# Molecular recognition of 3-dehydroquinate dehydratase by a helical minibinder

Target, 3-dehydroquinate dehydratase: MAHLLLLHGPNLNLLGTREPEVYGRTTLAQIDAALVDRAQAAGHVLHCLQSNAEHVLVERIHAAREDGTAYILINPAAFTHTSVALRDALLGVGLPFVEIHLSNPHAREPFRHHSYLSDKADGVICGFGADSYRLALEAVIARLERDA

Starting binder, 75 residues: RRLAERTGEIDLKAVRIHLRLAVEEYPDDDEQALAEIDSHIALAARQLPSFFSPEEAERQVERLREYARELMAAR

Predicted complex (target, then binder):
Amino acid sequence: MAHLLLLHGPNLNLLGTREPEVYGRTTLAQIDAALVDRAQAAGHVLHCLQSNAEHVLVERIHAAREDGTAYILINPAAFTHTSVALRDALLGVGLPFVEIHLSNPHAREPFRHHSYLSDKADGVICGFGADSYRLALEAVIARLERDA
Amino acid sequence: RRLAERTGEIDLKAVRIHLRLAVEEYPDDDEQALAEIDSHIALAARQLPSFFSPEEAERQVERLREYARELMAAR
């Protein structure tokens, strides 16, 4: 049994209601519930937090150092392209993490092509909408099983 | 049962952190803070029966709601 942490960055609280032709109609609450249920079925625990505030995400990552968190799943949203603070928080706590995106950032504006996280993430899953989260969780579960 | 209770206590600690952060993020928007609280408690309620009896899980959910009310009252 492992404790997993899922972090969602800015504006993901609008998912399912904003631009459904781009992001789909699945809400963030539905994503969280499905992943919590899937982690539980695999014998793990998943905690989910969304914030638009960079310092909230940083502080939550710091708490993960001491609360038994074994793996972080993070969709950093816009902070992917701007946040050295998130990068340094993730590296500073020394926990493994996977980077998640709903869309494919490489198919979007040039300023989305660079990530401050991806060179240190165990993997990056992008471009599958809500399924990016599901696939990332499956990858994490599989790694936890191999490492056990 | 001891292992499950320890895991449940770690889980509840994480939920309390998330409740505090949600309340702090929306200091001037009670409606949004309460919506975030409800979301976090709903997720916790899905996992608590893995560690607690149905009756104890319900008591823990109520304790989380009491904690959230204290957080809201303190701002």

The site centers on the target strand from V45 to S51. Target helices flank it, carrying D32 to Q40 on one side and V56 to E66 on the other, and the target's M1 and H3 lie at one end. The binder covers this surface with its helices 1 and 2.

All structures here are computed, and so is every judgment that binding rises, falls or holds; nothing is measured. Each mutant is made from the template, the best design up to that point, and compared with it.

## 1. E25Y + L43V + F51M

In helix 1, E25 hydrogen-bonds to target S51 and the N52 backbone. In helix 2, L43 rests on target D32, A33, V36 and C48, and F51 on target M1 and V45. This mutant is predicted to bind far less favorably than the template. It has no reliable pose, and the three substitutions cannot be separated.

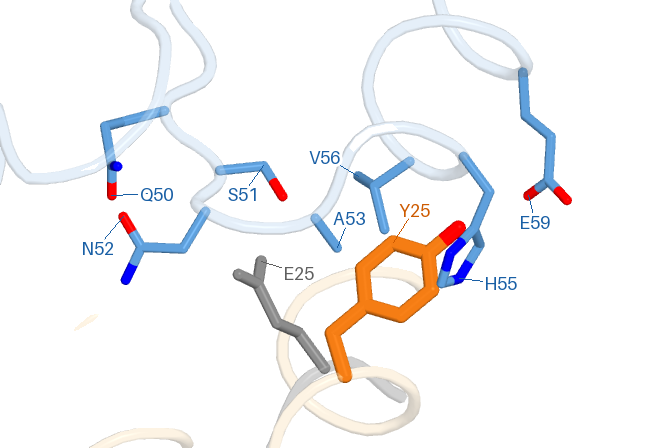
E25Y, overlaid on the template's pose near target S51, N52 and V56, with the old side chain gray, the new one orange and target residues blue. Dashes in these pictures mark polar contacts in a single prediction; the description keeps to bonds found in a majority of the models.

## 2. E24K

E24, in helix 1, has no lasting contact with the target. The binder carrying E24K shows a predicted gain in affinity and becomes the template. K24 forms a salt bridge with target E59, so the charge reversal probably turns repulsion into attraction. I17 also reaches target A63, while E25 gains V56 on the target but loses its N52 backbone bond and its packing on S51.

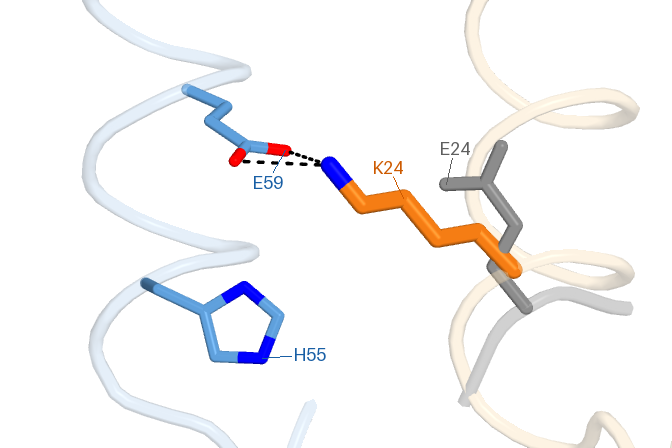
E24K beside target H55 and E59.

## 3. H18D

H18, in helix 1, lies against target H47, C48, L49 and R60, hydrogen-bonding to R60 and the C48 backbone. The computed verdict is an impaired binder. D18 keeps target L49 and forms a salt bridge with R60, which apparently does not repay the lost ring packing and backbone bond.

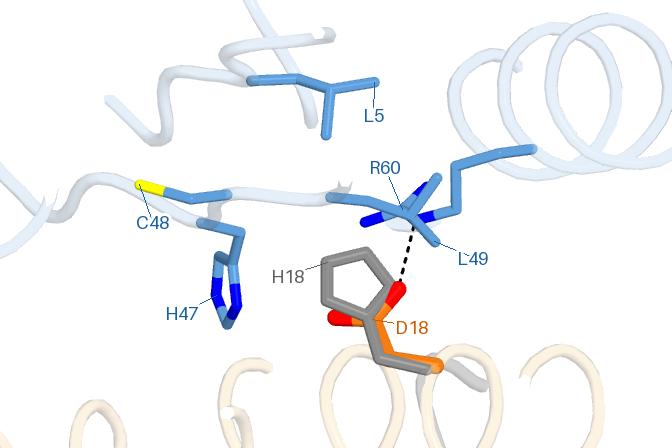
H18D with target H47, C48, L49 and R60.

## 4. L21V + E25D + F51H

L21, in helix 1, packs against target V56 and R60. E25 touches target S51 and V56, and F51 covers target M1 and V45. The mutant's modelled hold is much looser than the template's. No dependable pose emerges. Shorter side chains at 21 and 25 may fall short of their partners, though the histidine could also contribute.

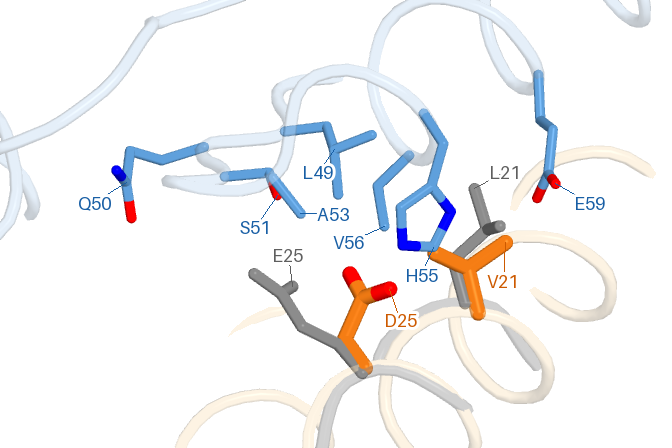
L21V and E25D, overlaid on the template's pose near target L49, S51 and V56.

## 5. I10R

I10, in helix 1, leans on target H3. I10R sharply lowers predicted affinity. The binder adopts a different pose, with R10 paired to target E59. The long, charged side chain probably suits the original spot poorly, and a salt bridge elsewhere does not compensate.

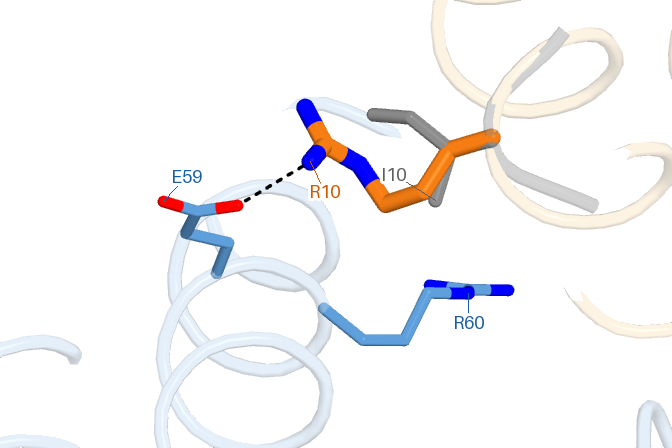
I10R near target E59 and R60, with the template overlaid on the mutant's pose.

## 6. L21R

L21 meets target V56 and R60. The arginine mutant is predicted to bind much less favorably, and it cannot be placed with confidence. A plausible reading is that this spot needs leucine's nonpolar bulk, and that a positive charge beside target R60 adds to the cost.

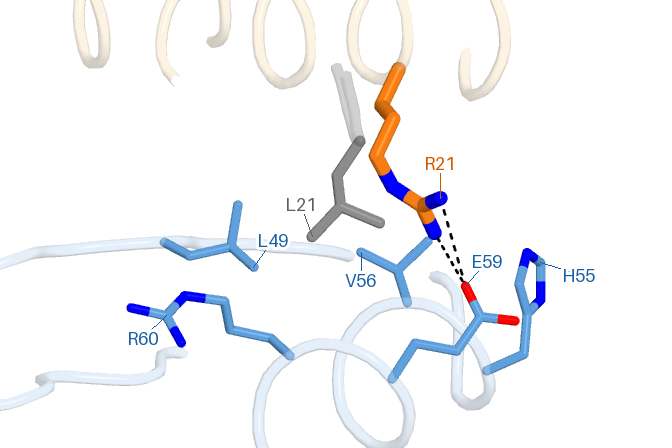
L21R among target L49, V56, E59 and R60.

## 7. I10T

The template's I10 contacts only H3 on the target. The binder carrying I10T shows a large predicted loss of affinity, and its pose is uncertain. Threonine is branched like isoleucine but smaller and more polar. Since arginine also fares badly, hydrophobic bulk seems important here, perhaps for the binder's own fold too.

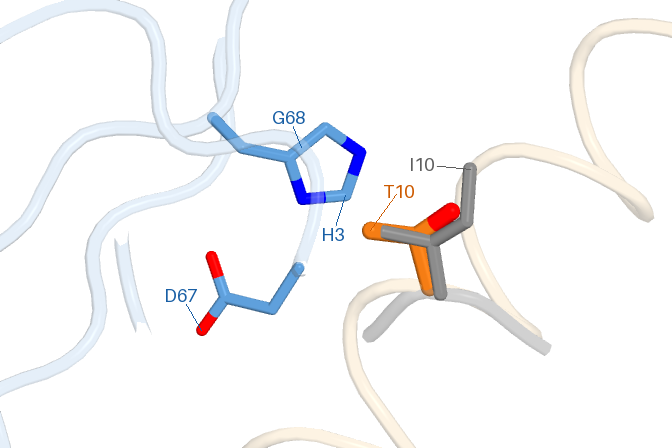
I10T, overlaid on the template's pose near target H3, D67 and G68.

## 8. F51Y

F51 sits against target M1 and V45. The calculation rates the tyrosine mutant a poorer binder. Y51 retains target V45 but loses M1, and its hydroxyl finds no target partner. In this setting, the added polarity seems to bring nothing that offsets the lost packing.

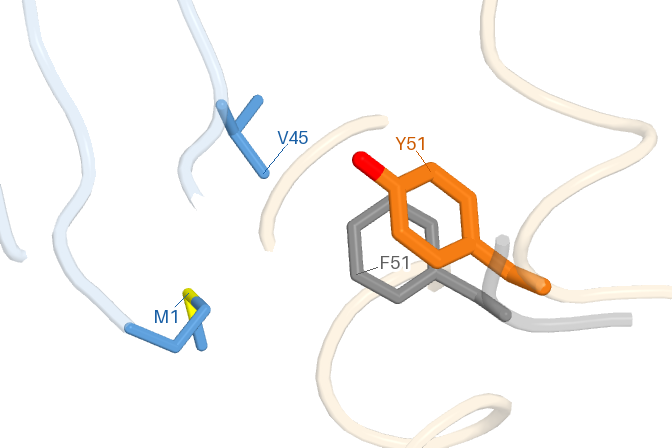
F51Y beside target M1 and V45.

## 9. D11F

D11, in helix 1, touches and hydrogen-bonds to target H47. The mutant's predicted hold is firmer, and it becomes the template. F11 gives up the hydrogen bond but covers both V45 and H47 on the target, while the backbone of binder R46 gains a bond to target Q40. This part of the strand may prefer uncharged packing to a carboxylate.

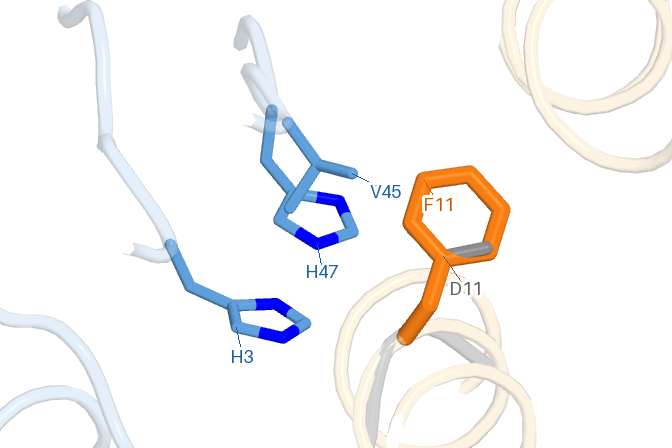
D11F near target H3, V45 and H47.

## 10. F11T + A14H + H18D

F11 covers target V45 and H47, A14 touches the same histidine, and H18 bonds to target R60 and the C48 backbone. Together, these helix 1 substitutions raise predicted affinity, and all are carried forward.

T11 keeps only target H47, and D18 again pairs with target R60. H14 packs on target H47 and D67 and hydrogen-bonds to R60 and the D67 backbone. Binder K13 now engages target E66 and D67, and I17 reaches R60, although F51 loses target M1 and R46 loses its Q40 bond. H18D alone is unfavorable in mutant 3, so the network around H14 may compensate, but no mutant isolates it.

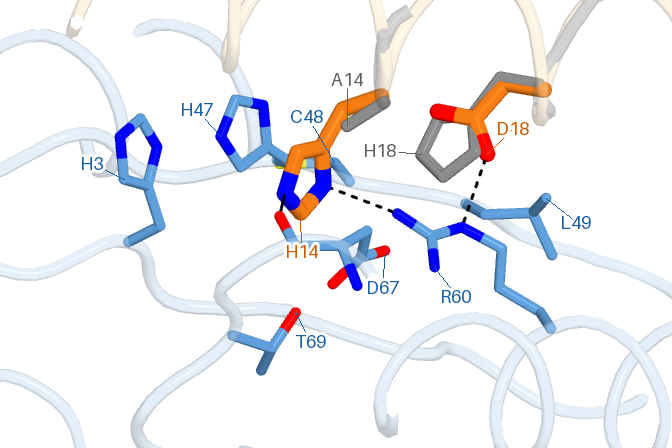
A14H and H18D with target H47, L49, R60 and D67.

## 11. I10A + L43H + F51M

I10 contacts target H3, L43 contacts target D32, V36 and C48, and F51 contacts target V45. The simulated complex is far less favorable than the template's. A10 and M51 keep their partners, but H43 retains only target V36. D18 and H40 both leave target L49, and R46 leaves target A33. Packing seems to loosen along both helices, with no single substitution clearly responsible.

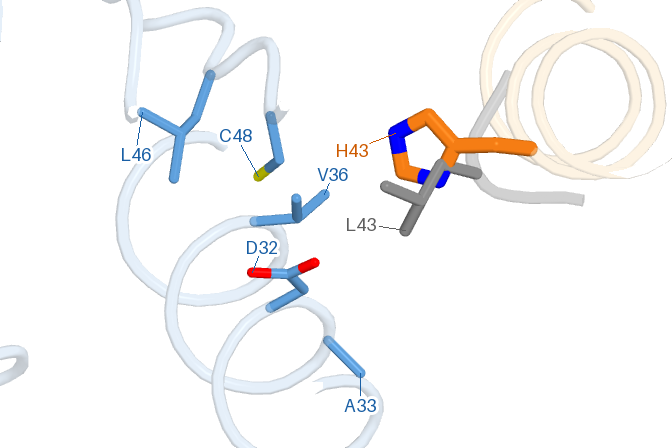
L43H among target D32, V36 and C48.

## 12. T7G + D18N + E25L

Along helix 1, T7 touches target M1, D18 pairs with target R60, and E25 bonds to target S51 while resting on A53 and V56. This combination shows a predicted loss of affinity. G7 only grazes target H3, N18 exchanges the salt bridge for hydrogen bonds to target R60 and the C48 backbone, and L25 touches target S51 without bonding. The lost polar pairings, or glycine's poor helix propensity, could be responsible.

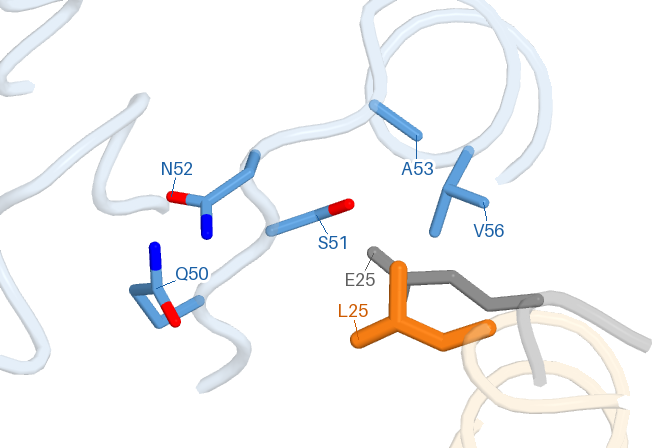
E25L near target S51, A53 and V56.

## 13. L3Q

L3, early in helix 1, makes no consistent target contact. The computed verdict is a roughly equivalent binder, and the template keeps leucine. Q3 merely brushes target M1, which suggests a position too peripheral to matter much.

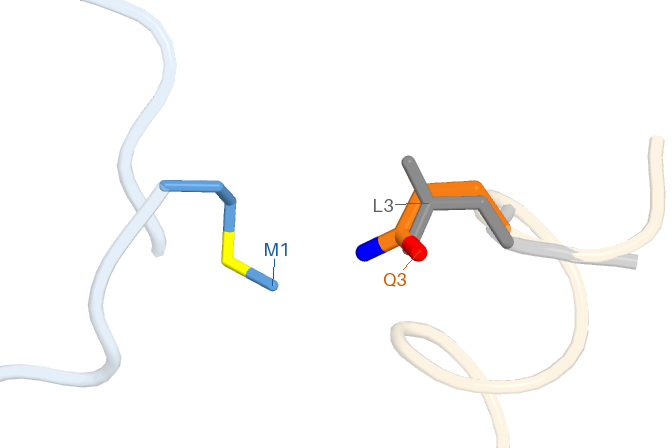
L3Q beside target M1.

## 14. E36H + S39H + F51Y

In helix 2, E36 skims target Q50, S39 has no stable partner, and F51 rests on target V45. The mutant's modelled hold is firmer, making it the template.

H36 packs against target Q50, while H39 covers target A29 and D32 and hydrogen-bonds to D32. Y51 keeps target V45, and unlike in mutant 8 it also bonds to target Q40. In helix 1, L21 gains target L49 and E25 recovers its N52 backbone bond. The broader interface probably explains the gain, but the credit cannot be divided.

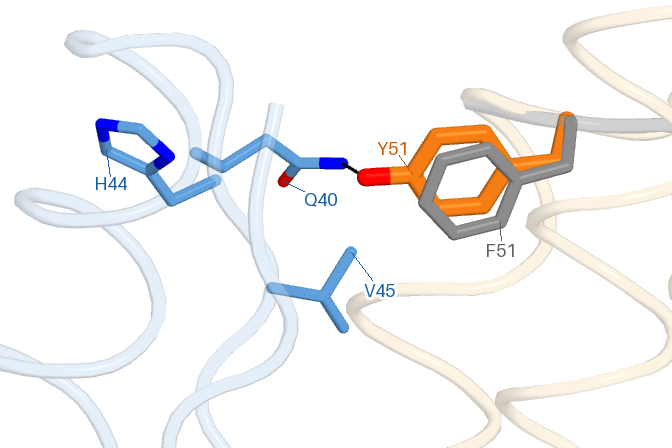
F51Y with target Q40, H44 and V45.

## 15. E25Y

E25 now hydrogen-bonds to target S51 and the backbone of N52 and A53, and packs on S51, A53 and V56. E25Y lowers predicted affinity. Y25 turns toward target H55, V56 and E59, bonding to E59, and L21 loses target L49. One new hydrogen bond apparently cannot replace a carboxylate that reaches several donors.

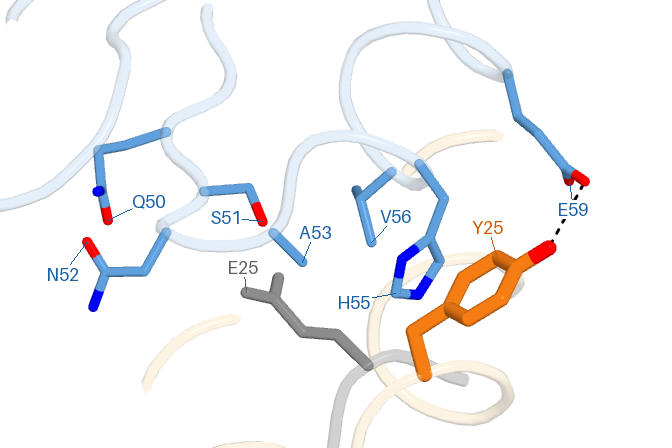
E25Y near target S51, N52, H55, V56 and E59.

## 16. L43R

L43 lies against target D32 and C48. This mutant is predicted to bind less favorably than the template. R43 keeps both contacts and adds a salt bridge to target D32 and a hydrogen bond to the C48 backbone. However, D18 and L21 lose target L49, and E25 no longer packs on target S51. The longer side chain may gain locally while unseating helix 1.

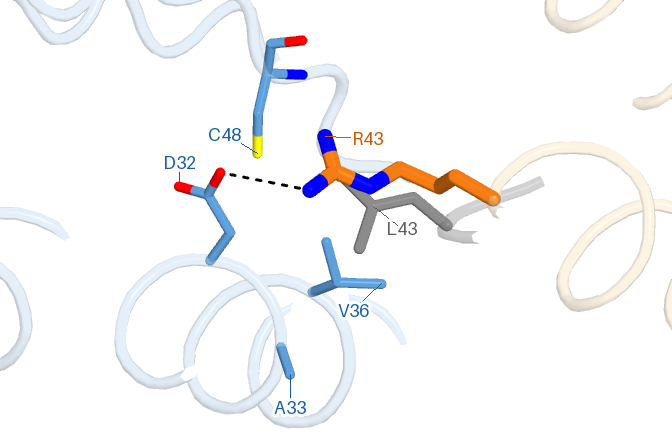
L43R among target D32, V36 and C48.

## 17. I10N + H14N + D18M

I10 touches target H3, H14 links target H47, R60 and D67, and D18 pairs with target R60. The binder carrying these substitutions shows a large predicted loss of affinity. N10 still touches target H3, but N14 loses target D67, and M18 packs on target H47 and L49 without the salt bridge. K13 also loses its bond to the target E66 backbone. Both the thinner polar network and the loss of isoleucine are plausible causes.

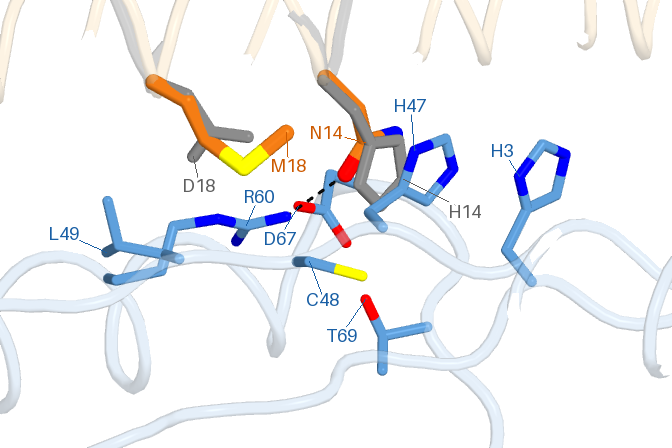
H14N and D18M with target H47, L49, R60 and D67.

## 18. L21K + L43M + R46Y

L21 covers target L49, V56 and R60, L43 meets target D32 and C48, and R46 in helix 2 forms a salt bridge with target D37. The computed verdict is a severely impaired binder, with no trustworthy pose. Lysine at 21 recalls the arginine of mutant 6, but the other substitutions may share the blame.

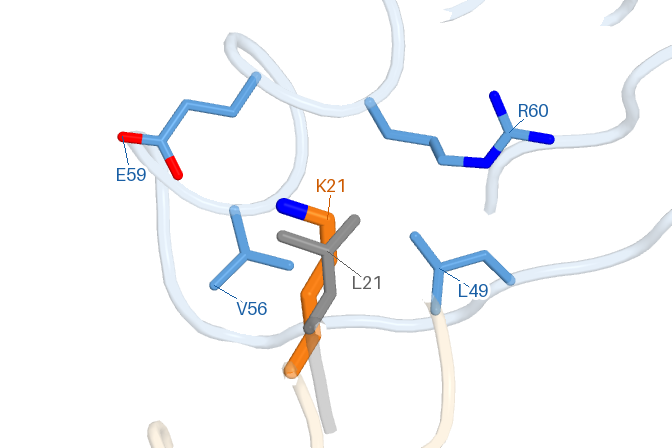
L21K near target L49, V56, E59 and R60.

## What the target favors

The best design is mutant 14, predicted to bind far better than the start, with a confidently modelled interface. Relative to the start, it carries D11T + A14H + H18D + E24K + E36H + S39H + F51Y.

Final sequence: RRLAERTGEITLKHVRIDLRLAVKEYPDDDEQALAHIDHHIALAARQLPSYFSPEEAERQVERLREYARELMAAR

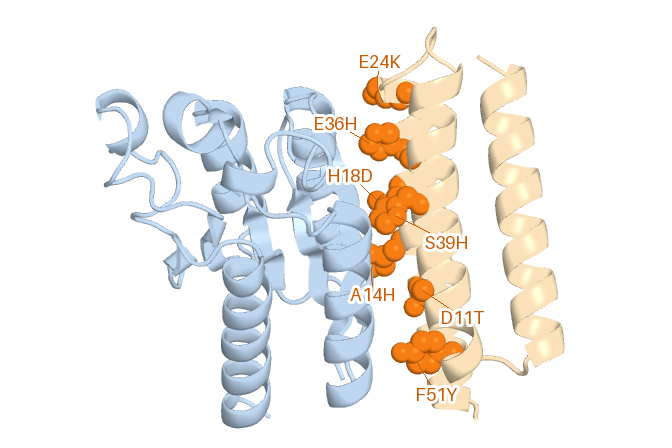
The final complex, with the target pale blue, the binder pale orange and side chains that differ from the start as orange spheres.

The predictions favor hydrophobic side chains at three binder positions: I10 against target H3, L21 over target L49, V56 and R60, and L43 against target D32 and C48. Every mutant that alters one of these fares worse.

Around them, the models favor matched polar groups: K24 opposite target E59, E25 at the target's S51 to A53 turn, and R46 opposite target D37, though R46 is never varied alone. An uncharged residue at 11 appears to suit target H47. Two sets are supported only as groups: T11, H14 and D18 around target H47, R60 and D67, and H36, H39 and Y51 along helix 2.

The predictions argue against positive charge at 10, 21 or 43, a small polar residue at 10, and tyrosine at 25. They also warn against transferring H18D or F51Y without their accompanying substitutions, and against any new salt bridge that comes at the cost of surrounding packing.